The target is L-threonylcarbamoyladenylate synthase from unclassified Acidobacteriota: MRSAGCRRPGSLLFVRDSRADPLRGTPRSSVMGMGYSRCRTPGYRRNPDVQQIQHIDPHGPDPVVIDRAAALLRAGELVAYPTETFYGLAGDPLNPEAVELIFAAKERPDRMALPLIAADREAVRSAVHEFSDSAERLAAALWPGALTLVLPASPALSPRLLGGGQTVGIRISPHAVALALARAFGSAIVATSANRSGQPAPMTAAEVRVALGGHVSLVLDGGPTRGGQASTVLDLTLNPPRLVRSGAVPVSVVEQVLGRRVT

The starting binder is a nanobody (VHH): EVQLVESGGGLVQPGGSLRLSCAASGFSFDYYRMSWVRQAPGKGLEWVATITGSSSTKDYVDSVKGRFTISRDNAKKSLYLQMNSLRAEDTAVYYCARYRRLTNEFPYRGQGTLVTVSS

Predicted complex (target, then binder):
């Protein structure tokens, strides 16, 4: 009898592979237990206090490091990564256990939907039910960029991710690490700040460790980020569109692209 | 624009070998997981193999394990499928595709290359 399929490394590598083959081309990932829990013993886990930190070039990320991080995401684990402003927290939006881990790690209110990033327009269209003409104009002008569009959610997304609602915030990120993760993962990923709710967003890998501790299996250390504003959030499910959050893209730019005011 | 162009198909006898190639352009190939999928006459698309961007992990449908090898050359932006010990049931149009996590939908795939395994 061989028992090699469920071993997890015990060094600074809080890994994974709660599954034997997290990269297997899964025909359906919506089937609980089968779609995301191939391998590994789903209840078998490493010491949650052991967190791995791995260096990454934030401008030219190594595909080997990215594939490792994406494999952790496929296993339902959480990865923190640098952006141009703050460190972000990534997770699998289609895995209910990963979504729960994100809410627990951030101490996030149940009603607060989790935002997504995508690597390209195909991934956006897979995550949303409708992509309106207004969304097309904004995406053509401002994506990749720091503008999050709130759109009708795809029925494939769980209600927990949506905070019990029917809409999802999504953007195509301009940051090389975020894009590389989403590309390697193969769909949109959860992308929220790597902090507890109500606390400052972290600008270093060390601050992520303090903020989230063992909830995050891997921190991609790209060095200090520069701070600044979070993304602008615009709700396109309302008419007229509603500015949910002021951010890095000025509302005047949004209005210029749309040719109309937002509320 | 995403472009994927397959080549290397042809007629081959059972037990023979073929190597399929796919030239990719218009996207950051190195970070995308890539797949080979196939469509037998009168059938739907079937996933065959997937490879990570760094080639760190390769996965295959059970029916081709041990006979097919997926590989890539990121410098050449190319994907390959070495097919050995070919069988009649391997007859299909083979497509190079960007992997999608959500199942068997492959909206970014090429036009395909036909492999016929026949005596």
């Amino acid at each position: 009898m061989r028992s090699a399929g469920c071993r997890r490394p015990g060094s600074l590598l809080f890994v994974r592979d709660s599954r034997a083959d997290p990269l297997r081309g899964t025909p359906r990932s919506s089937v609980m237990g089968m779609g995301y829990s191939r391998c590994r013993t789903p209840g078998y886990r490493r010491n949650p206090d052991v967190q791995q930190i791995q260096h990454i070039d934030p401008h030219g990320p190594d595909p080997v490091v990215i594939d490792r991080a994406a494999a952790l995401l496929r296993a339902g684990e959480l990865v923190a990564y640098p952006t141009e402003t703050f460190y972000g927290l990534a997770g699998d939006p289609l895995n209910p256990e990963a979504v729960e881990l994100i809410f627990a790690a951030k101490e996030r209110p149940d009603r607060m939907a989790l935002p997504l990033i995508a690597a390209d327009r195909e991934a956006v269209r897979s995550a949303v039910h409708e992509f309106s003409d207004s969304a097309e104009r904004l995406a053509a002008a401002l994506w990749p960029g720091a503008l999050t569009l709130v759109l009708p959610a795809s029925p494939a997304l769980s209600p927990r991710l949506l905070g019990g609602g029917q809409t999802v915030g999504i953007r195509i990120s301009p940051h090389a690490v975020a894009l590389a993760l989403a590309r390697a993962f193969g769909s949109a990923i959860v992308a929220t700040s790597a902090n507890r709710s109500g606390q400052p967003a972290p600008m270093t890998a060390a601050e992520v460790r303090v903020a989230l501790g063992g909830h995050v299996s891997l921190v991609l250390d790209g060095g200090p980020t520069r701070g600044g504003q979070a993304s602008t959030v615009l709700d396109l499910t309302l008419n007229p569109p509603r500015l949910v959050r002021s951010g890095a893209v000025p509302v005047s730019v949004v209005e210029q692209v749309l040719g109309r005011r937002v509320t | 624009e995403v472009q994927l162009v397959e080549s290397g198909g042809g007629l081959v006898q059972p037990g023979g070998s073929l190597r399929l190639s796919c030239a990719a352009s218009g996207f950051s190939f190195d970070y995308y997981r890539m797949s080979w999928v196939r469509q037998a006459p009168g059938k739907g698309l079937e996933w065959v193999a997937t490879i990570t961007g760094s080639s760190s992990t390769k996965d295959y449908v059970d029916s081709v394990k041990g006979r097919f090898t997926i590989s890539r050359d990121n410098a050449k932006k190319s994907l390959y499928l070495q097919m050995n010990s070919l069988r009649a049931e391997d007859t299909a149009v083979y497509y190079c595709a960007r992997y999608r996590r959500l199942t068997n939908e492959f909206p970014y795939r090429g036009q395909g290359t036909l492999v016929t395994v026949s005596s």

The site spans target helices and neighbouring loops. The binder's CDR1 loop lies against target P61, P63, I66, R183 and A184, CDR2 meets target D67, and CDR3 reaches target D92, L94, D120, E122 and G186. Numbering is sequential along each chain and follows no antibody scheme.

All structures and outcomes here are calculated and would have to be checked by experiment. Each mutant is built from and compared with the template, the best design up to that point.

## Mutant 1: R33V

Binder R33, in CDR1, rests against target R74 and A184. What happens when a small, uncharged valine takes its place?

Prediction: The mutant outperforms the starting design in silico and becomes the template. V33 still touches target A184, and a shift in pose brings it against target L23, along with binder T50 and Y99. Binder T52 gains a hydrogen bond to target D67. Removing a positive charge from beside target R74 probably relieves repulsion.

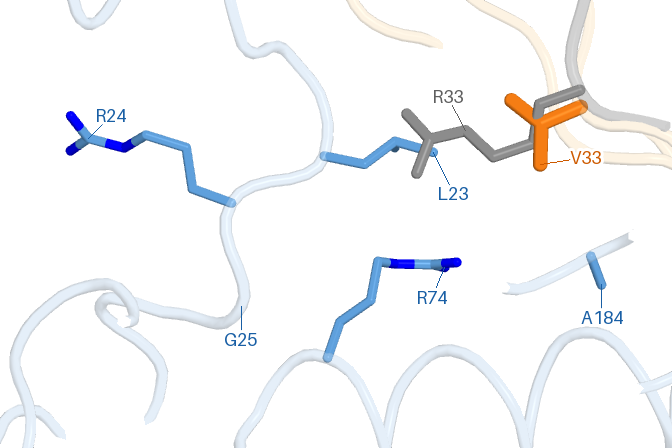
R33V beside target L23, R74 and A184, with the old side chain gray, the new one orange and target residues blue. Only one of the repeated predictions is pictured each time, with dashes for its possible hydrogen bonds; the description keeps to bonds found in a majority of the models.

## Mutant 2: R101G

In CDR3, binder R101 forms a salt bridge with target D92, lies against target R74, F185 and G186, and shares a backbone hydrogen bond with that glycine. How does R101G fare?

Prediction: This change is expected to reduce affinity sharply, and no reliable binding pose emerges. Glycine offers neither the charge nor the packing surface, and its flexibility may also loosen the backbone bond.

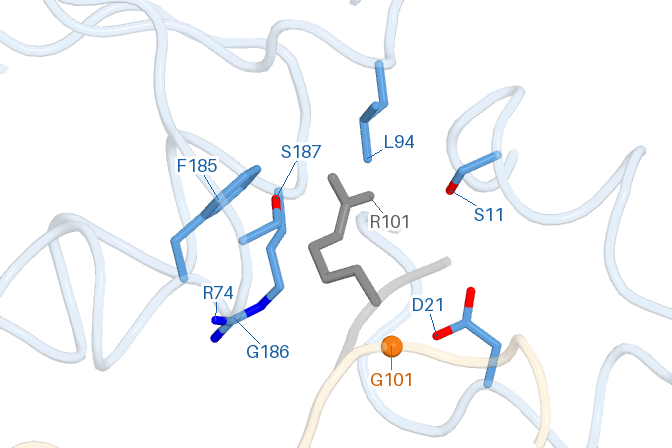
R101G laid onto the template's pose, near target R74, F185 and G186.

## Mutant 3: T50E

Binder T50, in CDR2, sits against target P22 and L23. What does a longer, negatively charged glutamate do here?

Prediction: T50E is predicted to destabilize the complex. The binder moves, leaving E50 only grazing target S11, L12 and L13. Binder L102 gains target S126, but binder V33 and Y99 lose their packing against target A184 and L23, respectively. A charge probably suits this nonpolar patch poorly.

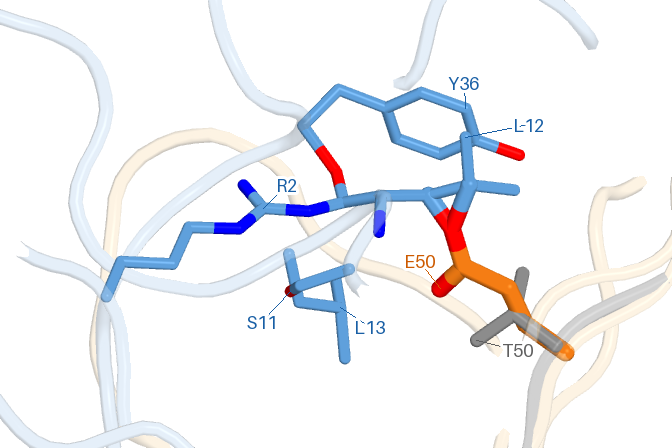
T50E near target S11, L12 and L13, with the old binder laid onto the new pose.

## Mutant 4: R100N/R101G

Binder R100 and R101 form salt bridges with target E122 and D92, respectively. What follows when these CDR3 neighbours become asparagine and glycine?

Prediction: The pair underperforms badly in silico, and the binder cannot be placed with confidence. R101G did the same alone and could account for the loss, so this says little about R100N.

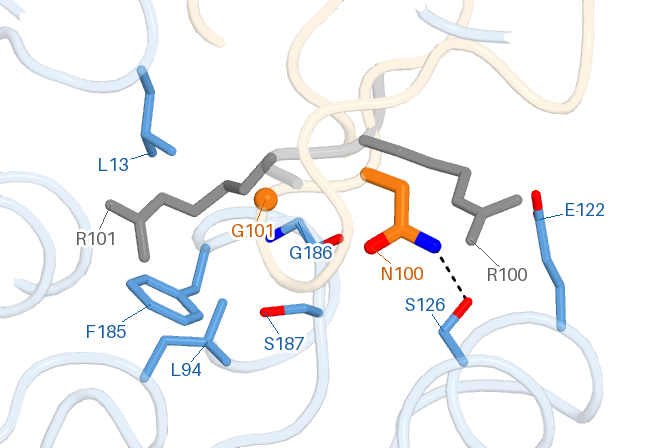
R100N/R101G with target E122, S126, F185 and G186.

## Mutant 5: R100N

Binder R100 lies along target E122 as well as pairing with its charge. What if it becomes asparagine while binder R101 stays?

Prediction: R100N is expected to enhance affinity and is carried forward. N100 hydrogen-bonds to target E122. In the adjusted pose, binder L102 gains contact with target S126 and S187, while binder T52 loses its packing against target D67. The shorter polar side chain may let CDR3 settle more favorably, outweighing the lost salt bridge.

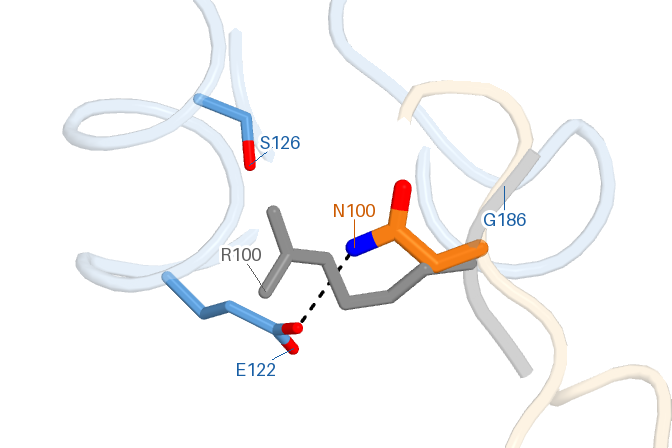
R100N with target E122, S126 and G186.

## Mutant 6: Y99A/E105S

Binder Y99 hydrogen-bonds to the backbone of target L23 and contacts target L23, R24 and G186, while binder E105 has no lasting partner on the target. What comes of shrinking both CDR3 residues?

Prediction: Together the changes are predicted to stabilize the complex, and both join the template. A99 only brushes target G186. As the pose shifts, binder N104 meets target F14 and binder F106 meets target L13, though binder L102 leaves target S187. Less bulk may allow this rearrangement, but neither change is tested alone on this template.

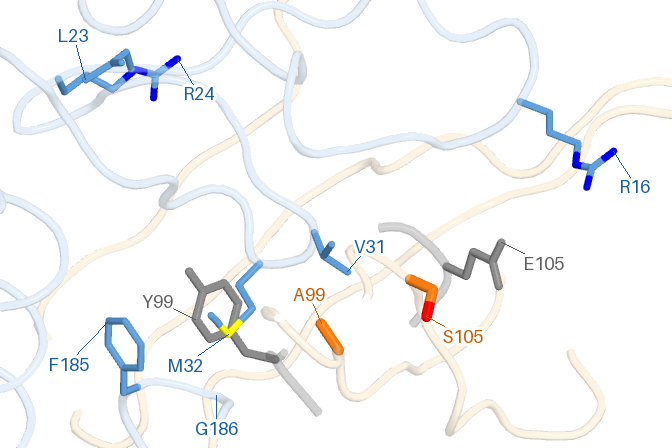
Y99A/E105S with target L23, R24 and G186.

## Mutant 7: V33F

Binder V33 now makes only light contact with target R74 and A184. How does a large aromatic phenylalanine compare?

Prediction: It underperforms the template by a wide margin in silico. F33 reaches target L13, D67, A70, R74 and A184, and CDR2 adds contacts too. However, binder N100, L102 and N104 lose contacts with target S126, A127 and F14, respectively. The ring seems to make room for itself at the expense of CDR3.

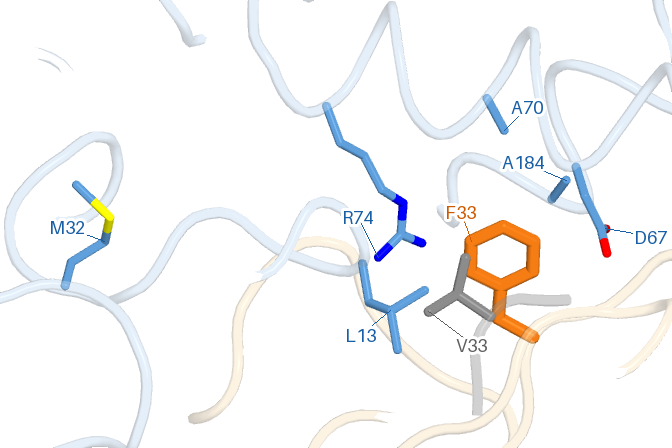
V33F among target L13, D67, A70, R74 and A184.

## Mutant 8: Y31R

In CDR1, binder Y31 nestles among target P61, P63, I66, A180 and R183, and hydrogen-bonds to the backbone of target P61 and A184. What is the effect of arginine here?

Prediction: A large reduction in affinity is expected, with no dependable pose. This mostly nonpolar pocket probably favors an aromatic ring, and arginine would also bring positive charge near target R183.

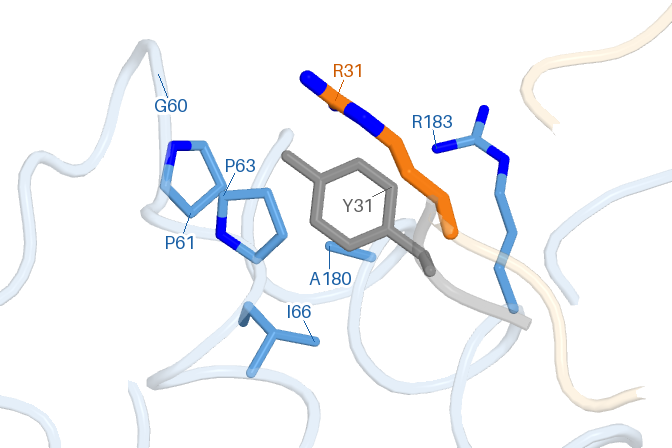
Y31R with target P61, P63, I66, A180 and R183.

## Mutant 9: Y31N/S56D

Binder Y31 occupies that same pocket, while binder S56, in CDR2, just grazes target D67. What do asparagine and aspartate do in their places?

Prediction: The combination is predicted to destabilize the complex severely, leaving the pose uncertain. Asparagine is probably too small to fill the pocket, and aspartate may repel target D67. Their effects cannot be separated here.

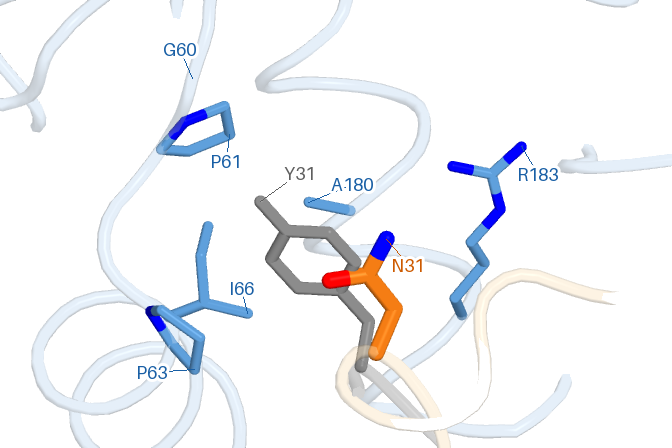
Y31N laid onto the template's pose, near target P61, P63, I66 and R183.

## Mutant 10: N100Q

In the current template, binder N100 hydrogen-bonds to target S126. Glutamine carries the same amide one carbon farther out, so how does it perform?

Prediction: N100Q underperforms in silico. Q100 merely skims target F14, E122 and G186, and binder L102, N104 and F106 come away from target A127, F14 and L13. The extra length probably misplaces the amide and disturbs the rest of the loop.

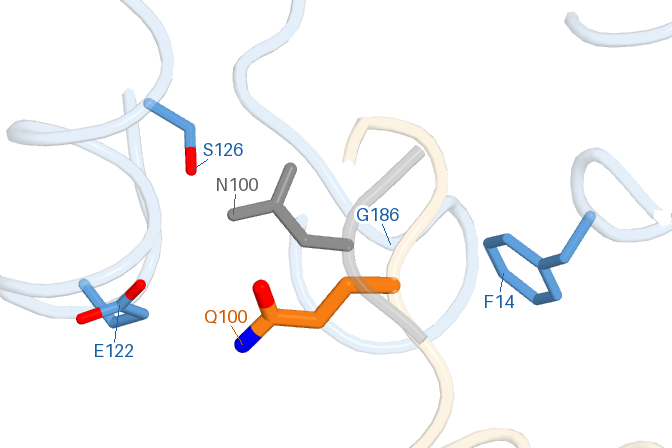
N100Q with target F14, E122, S126 and G186.

## Mutant 11: N104T

Binder N104, in CDR3, leans on target F14. What happens with threonine, which is also polar but branches next to the backbone?

Prediction: The change is expected to reduce affinity greatly. T104 has only a faint contact with target R24, and binder F106 loses target L13. Binder W47 and L102 gain target P22 and S187, evidently without compensating. Asparagine may support a loop shape that threonine disfavors.

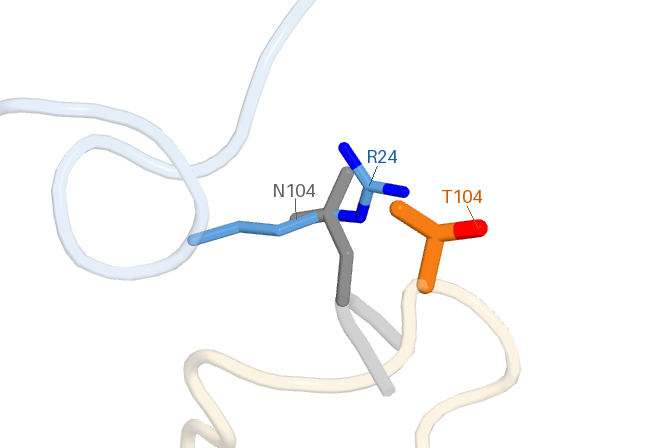
N104T near target R24, with the old binder laid onto the new pose.

## Mutant 12: S54K

Binder S54, in CDR2, touches target P63 and V64 and hydrogen-bonds to target D67 through both backbone and side chain. How does a positive lysine fare beside this aspartate?

Prediction: Strong destabilization of the complex is predicted, and no trustworthy pose is found. Although the charges are complementary, lysine is probably too long to reproduce serine's close fit.

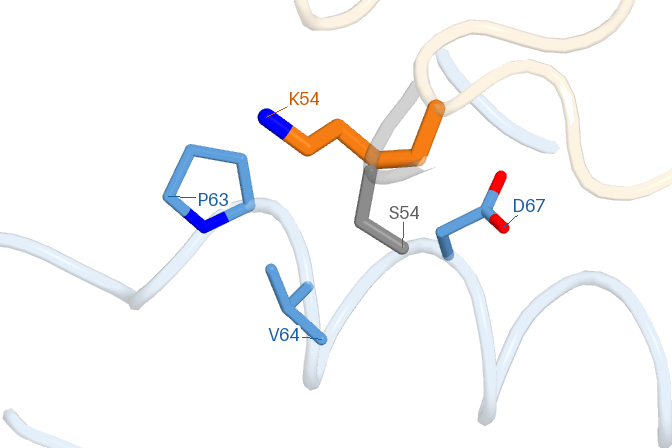
S54K with target P63, V64 and D67.

## Mutant 13: I51V/S54N

Binder I51 makes no consistent target contact, whereas binder S54 engages target P63, V64 and D67. What results from valine and asparagine at these CDR2 positions?

Prediction: This mutant underperforms heavily in silico. N54 touches target V64 and D67 and keeps the backbone bond, but lacks serine's side-chain bond. Binder G53 also loses its bond to target D67, and binder F106 leaves target L13. Extra bulk at position 54 is the likelier cause, though I51V may contribute.

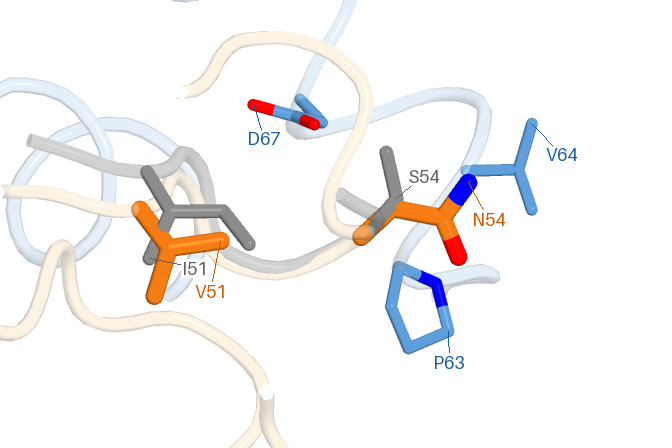
I51V/S54N with target P63, V64 and D67.

## Mutant 14: V33A/S35G

Binder V33 lightly touches target R74 and A184, and binder S35 has no persistent target contact. What does trimming both CDR1 side chains do?

Prediction: The pair is expected to reduce affinity. Neither new residue holds a target contact, and binder N104 and F106 slip off target F14 and L13. The original side chains may help support CDR3, but the contacts do not show which change matters.

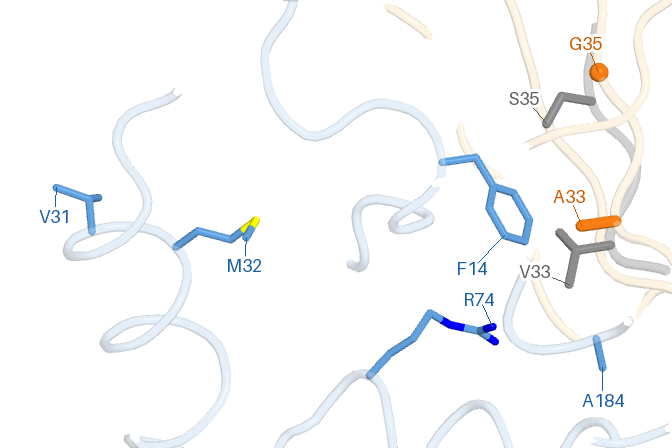
V33A/S35G with target F14, R74 and A184.

## Mutant 15: V33R/A99Y

Binder V33 brushes target R74 and A184, and binder A99 brushes target G186. What if both revert to their starting residues?

Prediction: The reversion is predicted to destabilize the complex, so the template stands. Binder Y99 hydrogen-bonds to the backbone of target A20 and touches target P22, while binder R33 again sits beside target R74. Binder R101, N104 and F106 lose packing against target G186, F14 and L13. Renewed repulsion and added bulk may both contribute.

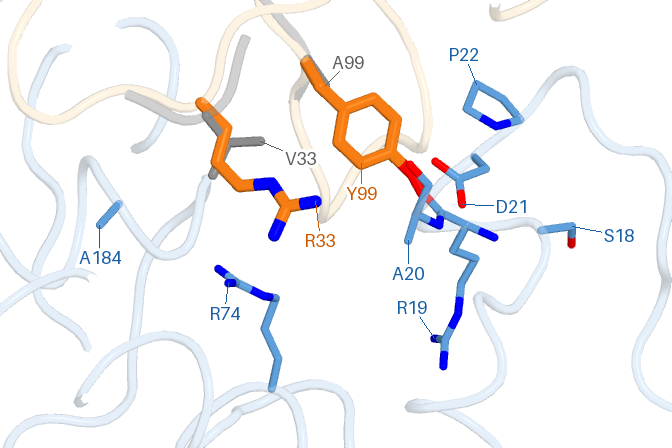
V33R/A99Y with target A20, P22, R74 and A184.

## What the predictions favor

The best design overall is mutant 6, which carries R33V/Y99A/R100N/E105S, far outperforms the start in silico and has a confidently modelled interface: EVQLVESGGGLVQPGGSLRLSCAASGFSFDYYVMSWVRQAPGKGLEWVATITGSSSTKDYVDSVKGRFTISRDNAKKSLYLQMNSLRAEDTAVYYCARANRLTNSFPYRGQGTLVTVSS

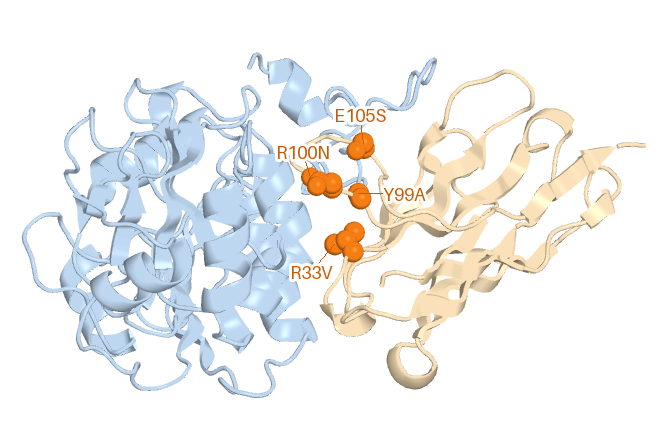
The final complex, with the target pale blue, the binder pale orange and side chains that differ from the start as orange spheres.

The predictions favor an anchor in each binder loop. Tyrosine at 31 fills the pocket around target P61, P63 and I66. A small serine at 54 joins binder T52 and G53 in hydrogen-bonding to target D67. Arginine at 101 pairs with target D92 and lies along target F185 and G186.

Elsewhere in CDR3, they favor asparagine at 100, bonded to target S126, and at 104, against target F14. Binder R98 pairs with target D120, while the nonpolar binder residues L102 and F106 cover target L94 and L13, though none of these binder positions is varied. A modest, uncharged valine suits position 33, and alanine at 99 with serine at 105 is favored as a pair.

The predictions argue against positive charge or a large ring at binder position 33, glutamate at 50, longer side chains at 54 or 100, and threonine at 104. They also favor judging a change across the whole interface, since new local contacts can come at the cost of CDR3's fit against target L13 and F14.